# Fitting a nanobody to the helices of FliT

A helical surface that mixes hydrocarbon with charge poses a chemical problem: a binder must cover the greasy side chains without stranding charged groups away from water. The target here, the flagellar protein FliT from Bacillaceae, offers such a surface. Every structure and effect described is a prediction, and none rests on a binding measurement.

Target sequence: MMKRIDALHQMHVITNQIARSLEGLKPSMDDNEQSDLDGINHIISRREETIKLLDEALKEEGNDWSPDEQHLLEQLSGLEETIQPKLSELYAAFSDQMRRLQQGKSAAGKYKAHSYTDGAFFDQRK

Starting nanobody: QVQLQESGGGLVQSGGSLRLSCAASRNLRLFKSMGWYRQAPGNQRELVASITGKGVTKYVDSVKGRFTISRDIAENTVYLQMNSLNPEDTAVYYCKGPFFFDLLGDGYWGKGTQVTVSS

Backbone model:
Amino acid sequence: MMKRIDALHQMHVITNQIARSLEGLKPSMDDNEQSDLDGINHIISRREETIKLLDEALKEEGNDWSPDEQHLLEQLSGLEETIQPKLSELYAAFSDQMRRLQQGKSAAGKYKAHSYTDGAFFDQRK
Amino acid sequence: QVQLQESGGGLVQSGGSLRLSCAASRNLRLFKSMGWYRQAPGNQRELVASITGKGVTKYVDSVKGRFTISRDIAENTVYLQMNSLNPEDTAVYYCKGPFFFDLLGDGYWGKGTQVTVSS
Repeated sequence: MMKRIDALHQMHVITNQIARSLEGLKPSMDDNEQSDLDGINHIISRREETIKLLDEALKEEGNDWSPDEQHLLEQLSGLEETIQPKLSELYAAFSDQMRRLQQGKSAAGKYKAHSYTDGAFFDQRK
Repeated sequence: QVQLQESGGGLVQSGGSLRLSCAASRNLRLFKSMGWYRQAPGNQRELVASITGKGVTKYVDSVKGRFTISRDIAENTVYLQMNSLNPEDTAVYYCKGPFFFDLLGDGYWGKGTQVTVSS
């Protein structure tokens, strides 16, 4: 069983890997390949596995965060805020591309990331 | 991934009481805080009550003294005890809180639970 503190450190490592992968993308999101998105989604899947381990560790070790764990959680939250805009932009670009291909629309009609990102990716979570 | 399910709503007369429950699919310690929101027809969704990870509660003025937010971390459940209800409390009630591990910075709203307060 992974300890809470170790799972939080692993979350930090994996989340940084997402950040580095996003930094390696081409400046225009339309120029990135499906394989780039698939790679980032794979790292996100590893992150989801670690969240499950953390959930299990909370059941075993207790539910109160130590000061060190609280600090790690705050650092992770800050890192996620830096990742969020670029990840959303990437998903929006690929969602627009798929929608245009399915509907036969030309590439000239790009949609704003906020509206389509919220609709395309987030709504599928519930 | 993270799912929240509200229950406990219903039809109640003015002056009555209801207790709402919110079942979370993840440990409540994985949320930065938890809150109850409500939305009456034609209005925006508004925060009604919140509870932080350390258990500090806050309420909107219109419900102070009447509503109590609480939680059972072992059961992954958040509650809203609503007393002295009046017709202006009629709304769909939702629970929601920011999850620590949300890369896209947005969570899901559940279906909510209807509270109807009759005269």

Residues are numbered sequentially along each chain, without an antibody numbering scheme. The nanobody meets FliT mainly through its CDR1 and CDR3 loops. Each candidate adds nanobody mutations to the incumbent, the best design so far, and is compared with it.

## 1. R29I and F100R

Arg29 lies against target Leu58, Asn63 and Trp65 and forms a salt bridge with Asp64, while Phe100 touches target Leu73. What follows when one loses a charge and the other gains one?

Result: The candidate is predicted to bind far worse and has no reliable placement on FliT. Losing the salt bridge or putting charge beside a leucine could be responsible.

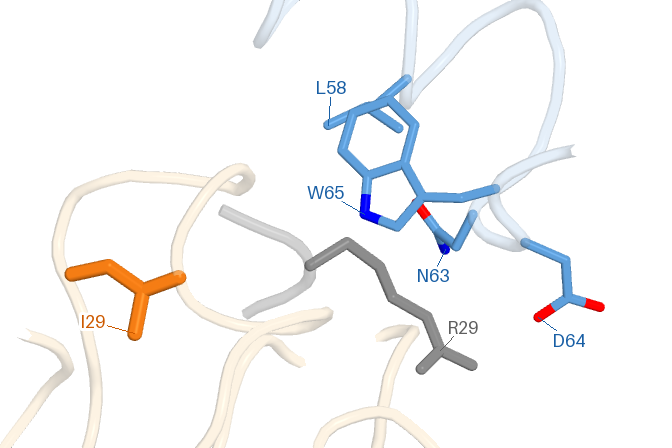
R29I overlaid on the incumbent's pose near target Asp64 and Trp65, with the old side chain gray, the new one orange and target residues blue. Only one of the repeated predictions is pictured each time, with dashes for its possible hydrogen bonds; only those that persist from model to model count as bonds in the text.

## 2. L103E and D106F

Leu103 nestles among target Ile44, Arg47, Glu80, Ile83 and Leu87, while Asp106 grazes target Arg125. How do glutamate and phenylalanine fare at these CDR3 positions?

Result: The calculation strongly disfavors them, and the binding geometry is uncertain. Burying a carboxylate among hydrocarbons and near target Glu80 is a plausible cost.

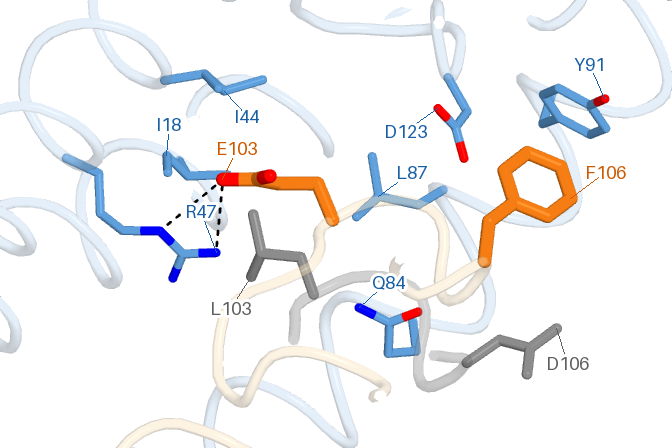
L103E and D106F with target Ile44, Arg47, Leu87 and Asp123.

## 3. L103S and G107S

What if Leu103, between target Ile44 and Leu87, becomes serine, along with Gly107, which only brushes target Arg125?

Result: Binding is predicted to be worse. Ser103 keeps only target Glu80, Ser107 has no stable partner, and nanobody Asp102 loses its backbone hydrogen bond to that glutamate. Serine probably leaves the leucine's space underfilled.

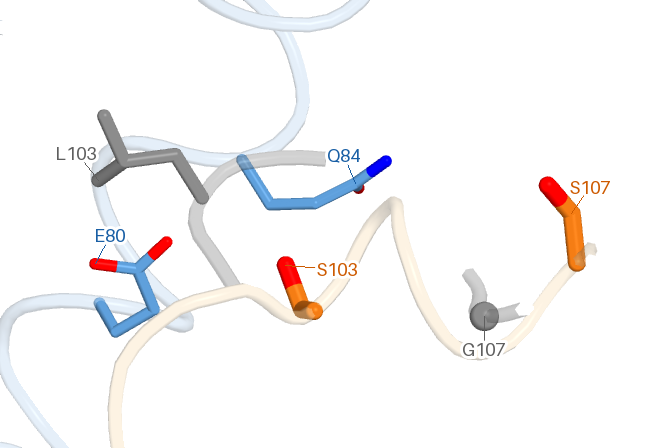
L103S and G107S near target Glu80 and Gln84, with the incumbent overlaid on the new pose.

## 4. F101I and Y108W

In CDR3, Phe101 contacts target Met11, Ile51, Leu54 and Leu73, and Tyr108 meets target Asp123. What do a branched chain and a larger ring do here?

Result: The pair is computed to be highly unfavorable, with no dependable pose. Isoleucine may lack the phenyl ring's reach, though the tryptophan could also contribute.

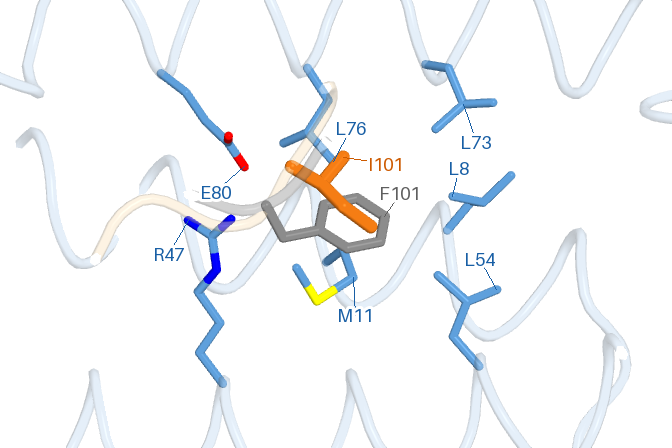
F101I among target Met11, Leu54 and Leu73.

## 5. V56I and D106G

Val56 in CDR2 has no lasting contact with FliT, and Asp106 only skims target Arg125. Does enlarging one and removing the other's side chain matter?

Result: The candidate is predicted to bind better and becomes the incumbent, carrying both mutations forward. Neither new residue holds a target contact, but nanobody Asp102 gains a backbone hydrogen bond to target Gln84. Glycine may let CDR3 settle differently, although the mutations' effects cannot be separated.

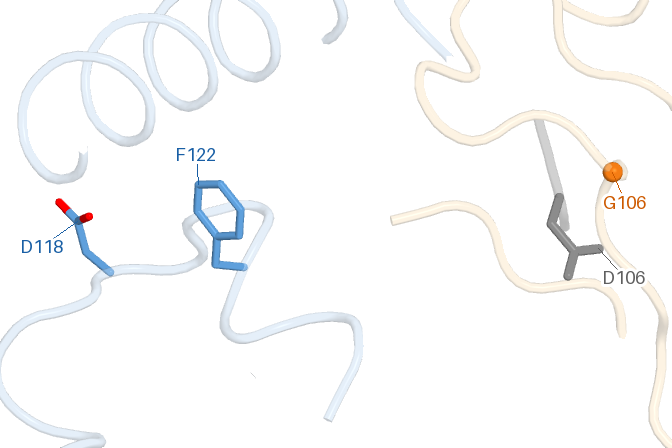
D106G with target Asp118 and Phe122.

## 6. R26N and D102M

Arg26 in CDR1 pairs with target Asp55. Asp102 pairs with target Arg125 and makes backbone hydrogen bonds to Glu80 and Gln84. What happens without these nanobody charges?

Result: The change is predicted to be severely deleterious, leaving the interface unresolved. Lost salt bridges or an altered CDR3 shape might explain it.

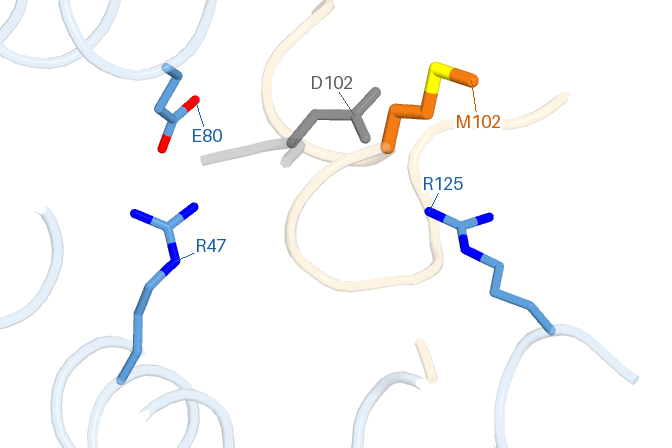
D102M overlaid on the incumbent's pose near target Arg47, Glu80 and Arg125.

## 7. L30F and G105P

Leu30 in CDR1 sits against target Leu54, Asp55, Leu58 and Trp65, while Gly105 in CDR3 just reaches target Gln84. How are added bulk and stiffness received?

Result: Predicted binding is much worse, and no convincing pose emerges. Phenylalanine may crowd its site, or proline may restrict a needed bend.

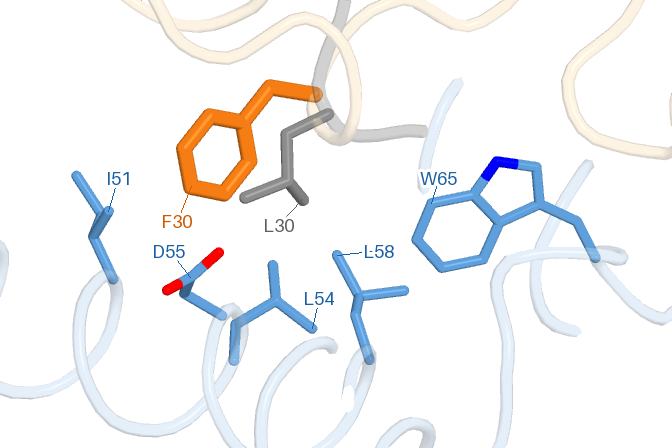
L30F beside target Leu54, Leu58 and Trp65.

## 8. F100E and F101D

Both phenylalanines touch target Leu73, and Phe101 also reaches target Met11, Ile51 and Leu54. What is the effect of making both acidic?

Result: The calculation heavily disfavors the pair and cannot place the nanobody reliably. Carboxylates would presumably shed water for little return on this hydrophobic patch.

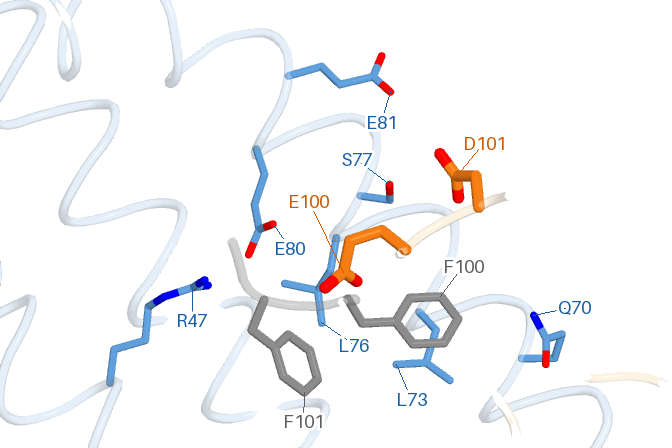
F100E and F101D overlaid on the incumbent's pose near target Arg47, Leu73 and Glu80.

## 9. R29L and D102N

Arg29 forms a salt bridge with target Asp64, as Asp102 does with target Arg125. How do leucine and asparagine compare?

Result: They are computed to be very unfavorable, with no trustworthy geometry. Asparagine nearly preserves aspartate's shape, so the likelier costs are the lost charges or arginine's hydrogen bond to the backbone of target Asn63.

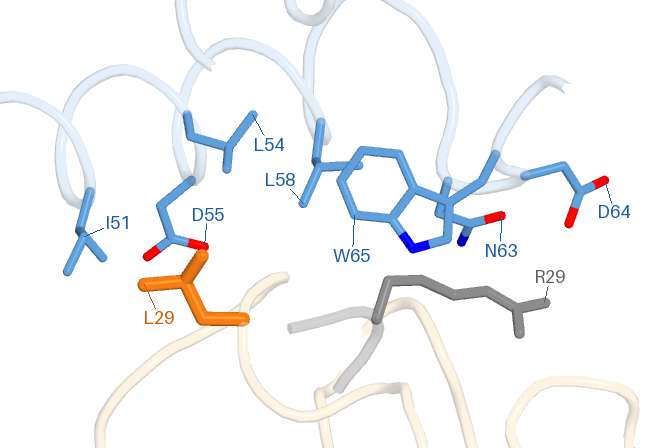
R29L overlaid on the incumbent's pose near target Asn63, Asp64 and Trp65.

## 10. F101W and L103K

Phe101 occupies the patch around target Met11 and Leu73, and Leu103 the one around target Ile44 and Leu87. What do a broader ring and a positive charge bring?

Result: The candidate is predicted to bind far worse. Trp101 retains much of its patch but loses target Leu73. Lys103 leaves its site for target Tyr91, with a backbone hydrogen bond to Gln84, which suggests that its charge resists burial.

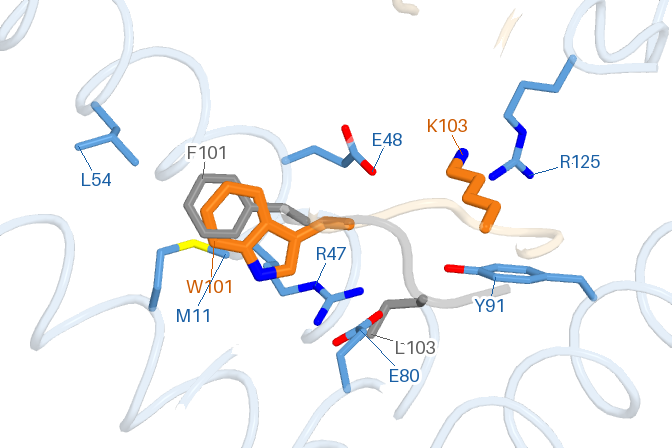
F101W and L103K with target Met11, Arg47, Leu54 and Tyr91.

## 11. L30S and Y108F

Leu30 rests on target Leu54, Leu58 and Trp65, while Tyr108 now has no steady partner. What if the first becomes small and polar and the second loses its hydroxyl?

Result: The pair is predicted to be strongly deleterious, and its placement is uncertain. Lost hydrophobic packing at position 30 seems the likelier cause.

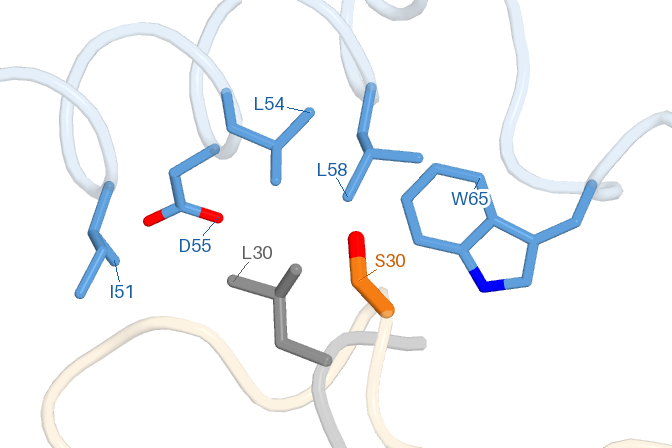
L30S overlaid on the incumbent's pose near target Leu54, Leu58 and Trp65.

## 12. P98D and F100L

In CDR3, Pro98 makes no persistent contact and Phe100 leans on target Leu73. What comes of replacing both rings?

Result: The calculation favors this candidate, so both mutations join the incumbent. Leu100 touches target Trp65 as well as Leu73, while Asp98 has no stable partner. Some contacts elsewhere lapse, including nanobody Lys32 with target Ser77. Leucine may fit more snugly, or removing proline may relax the loop.

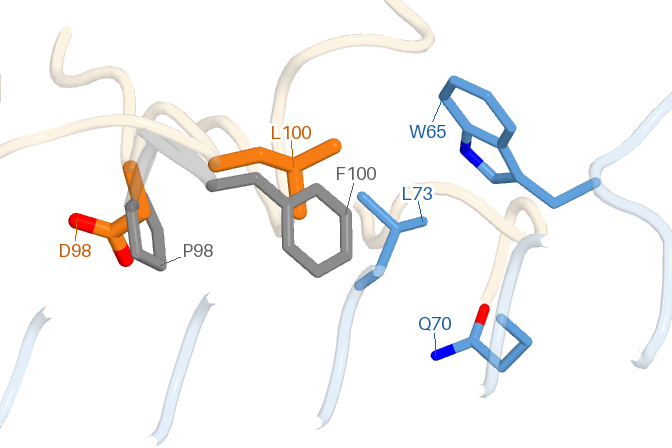
P98D and F100L near target Trp65, Gln70 and Leu73.

## 13. F99I and L103A

Phe99 now covers target Ile51, and Leu103 still meets target Ile44, Ile83 and Leu87. How do smaller hydrophobic side chains perform?

Result: They are computed to be unfavorable. Ile99 loses steady contact, Ala103 makes only a backbone hydrogen bond to target Gln84, and nanobody Phe101 leaves target Leu54 and Leu73. Looser CDR3 packing is the probable cost.

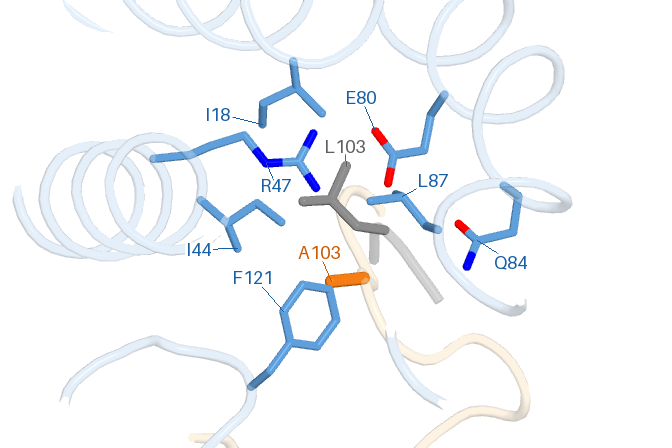
L103A among target Ile44, Gln84 and Leu87.

## 14. L103Q and L104Y

Leu103 and Leu104 share target Leu87, and Leu104 also touches target Ser88 and Phe121. What happens with an amide and a phenol?

Result: The change is predicted to be neutral, and the incumbent stays. Gln103 only grazes its surroundings. Tyr104 lies against target Tyr91, Phe121 and Lys126 and hydrogen bonds to the backbone of Ala120 and Phe121, possibly offsetting the lost packing.

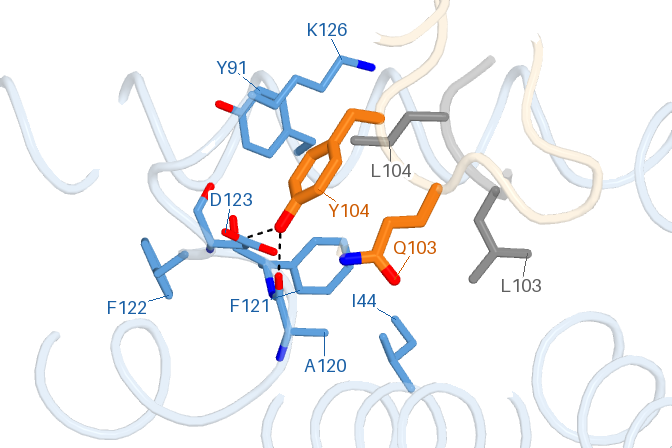
L103Q and L104Y with target Ile44, Tyr91, Ala120 and Phe121.

## 15. L30G and F101L

Leu30 contacts target Leu54, Leu58 and Trp65, while Phe101 spans target Met11, Ile51, Leu54 and Leu73. What does trimming both do?

Result: The candidate is predicted to bind worse, in a shifted pose. Gly30 loses contact, and nanobody Leu28 moves onto target Leu58 and Lys59. Leu101 reaches target Met11, Leu73 and Leu76 but misses Ile51 and Leu54. The rearrangement apparently compensates only in part.

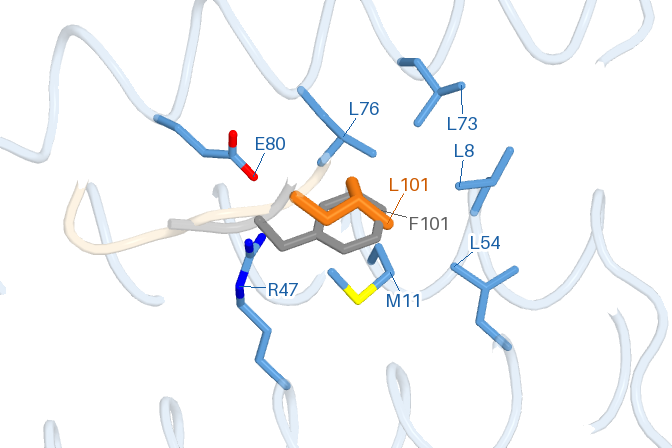
F101L among target Met11, Leu54, Leu73 and Leu76.

## 16. R26H and F101N

Arg26 now rests on target Ile51, part of the patch that Phe101 covers. How do histidine and asparagine serve?

Result: The calculation disfavors them sharply and yields no reliable pose. A small amide probably cannot replace the ring's hydrophobic surface, though histidine's share is unknown.

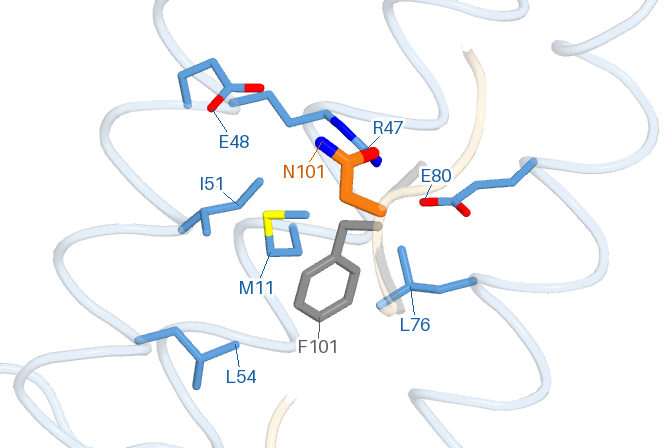
F101N overlaid on the incumbent's pose near target Met11, Ile51 and Leu54.

## 17. R26S and L104N

Arg26 touches target Ile51, and Leu104 touches target Leu87, Ser88 and Phe121. What if both become short polar residues?

Result: Predicted binding is about the same, so neither mutation is kept. The pose shifts, with Ser26 hydrogen bonding to target Asp55. Asn104 meets target Tyr91 and makes a backbone hydrogen bond to Ser88. These gains may balance reduced packing by nanobody Phe101.

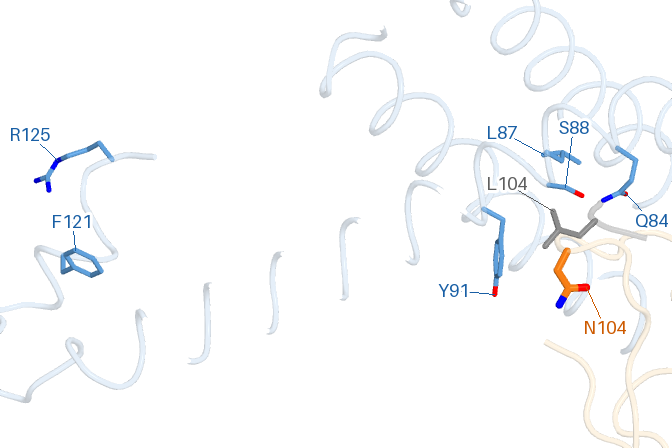
L104N near target Leu87, Ser88, Tyr91 and Phe121.

## 18. R26K and G107K

Arg26 lies along target Ile51, while Gly107 has no regular partner. What does lysine do at both positions?

Result: The pair is predicted to be neutral and is not carried forward. Lys26 brushes target Lys52 and Asp55, and Lys107 holds no contact. Both charges probably remain in water.

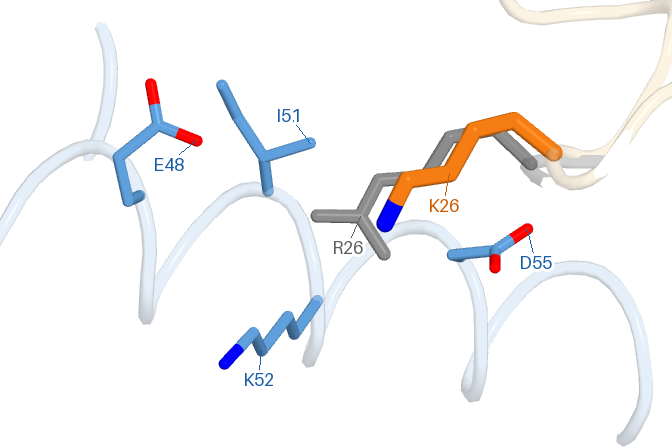
R26K with target Ile51, Lys52 and Asp55.

## What FliT wants from a binder

The best design is candidate 12, which carries V56I, P98D, F100L and D106G and is predicted to bind better than the starting nanobody.

Final sequence: QVQLQESGGGLVQSGGSLRLSCAASRNLRLFKSMGWYRQAPGNQRELVASITGKGITKYVDSVKGRFTISRDIAENTVYLQMNSLNPEDTAVYYCKGDFLFDLLGGGYWGKGTQVTVSS

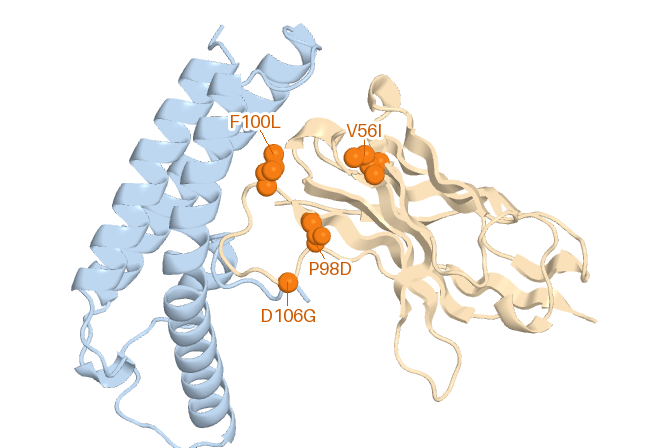
The final complex, with the target pale blue, the nanobody pale orange and side chains that differ from the start as orange spheres.

Because the mutations come in pairs, preferences at single positions are inferences. The predictions favor three hydrophobic nanobody anchors: Leu30 against target Leu54, Leu58 and Trp65; Phe101 against target Met11, Ile51, Leu54 and Leu73; and Leu103 against target Ile44, Ile83 and Leu87. Shape seems to matter, since every candidate that replaces Leu30 or Phe101 is disfavored, whether the side chain grows or shrinks. At 103, only glutamine, accompanied by Tyr104, matches leucine.

Around these anchors, the predictions favor keeping Arg29 paired with target Asp64, retaining Asp102 with its backbone hydrogen bonds to target Glu80 and Gln84, and placing a hydrophobic residue such as leucine at 100. Nanobody positions 26, 104 and 107 appear more tolerant, and both improvements include mutations with no direct contact, so loop shape may count too. The changes to avoid, according to the predictions, are shrinking the anchors, removing the charges at 29 and 102, and introducing charge at 100, 101 or 103.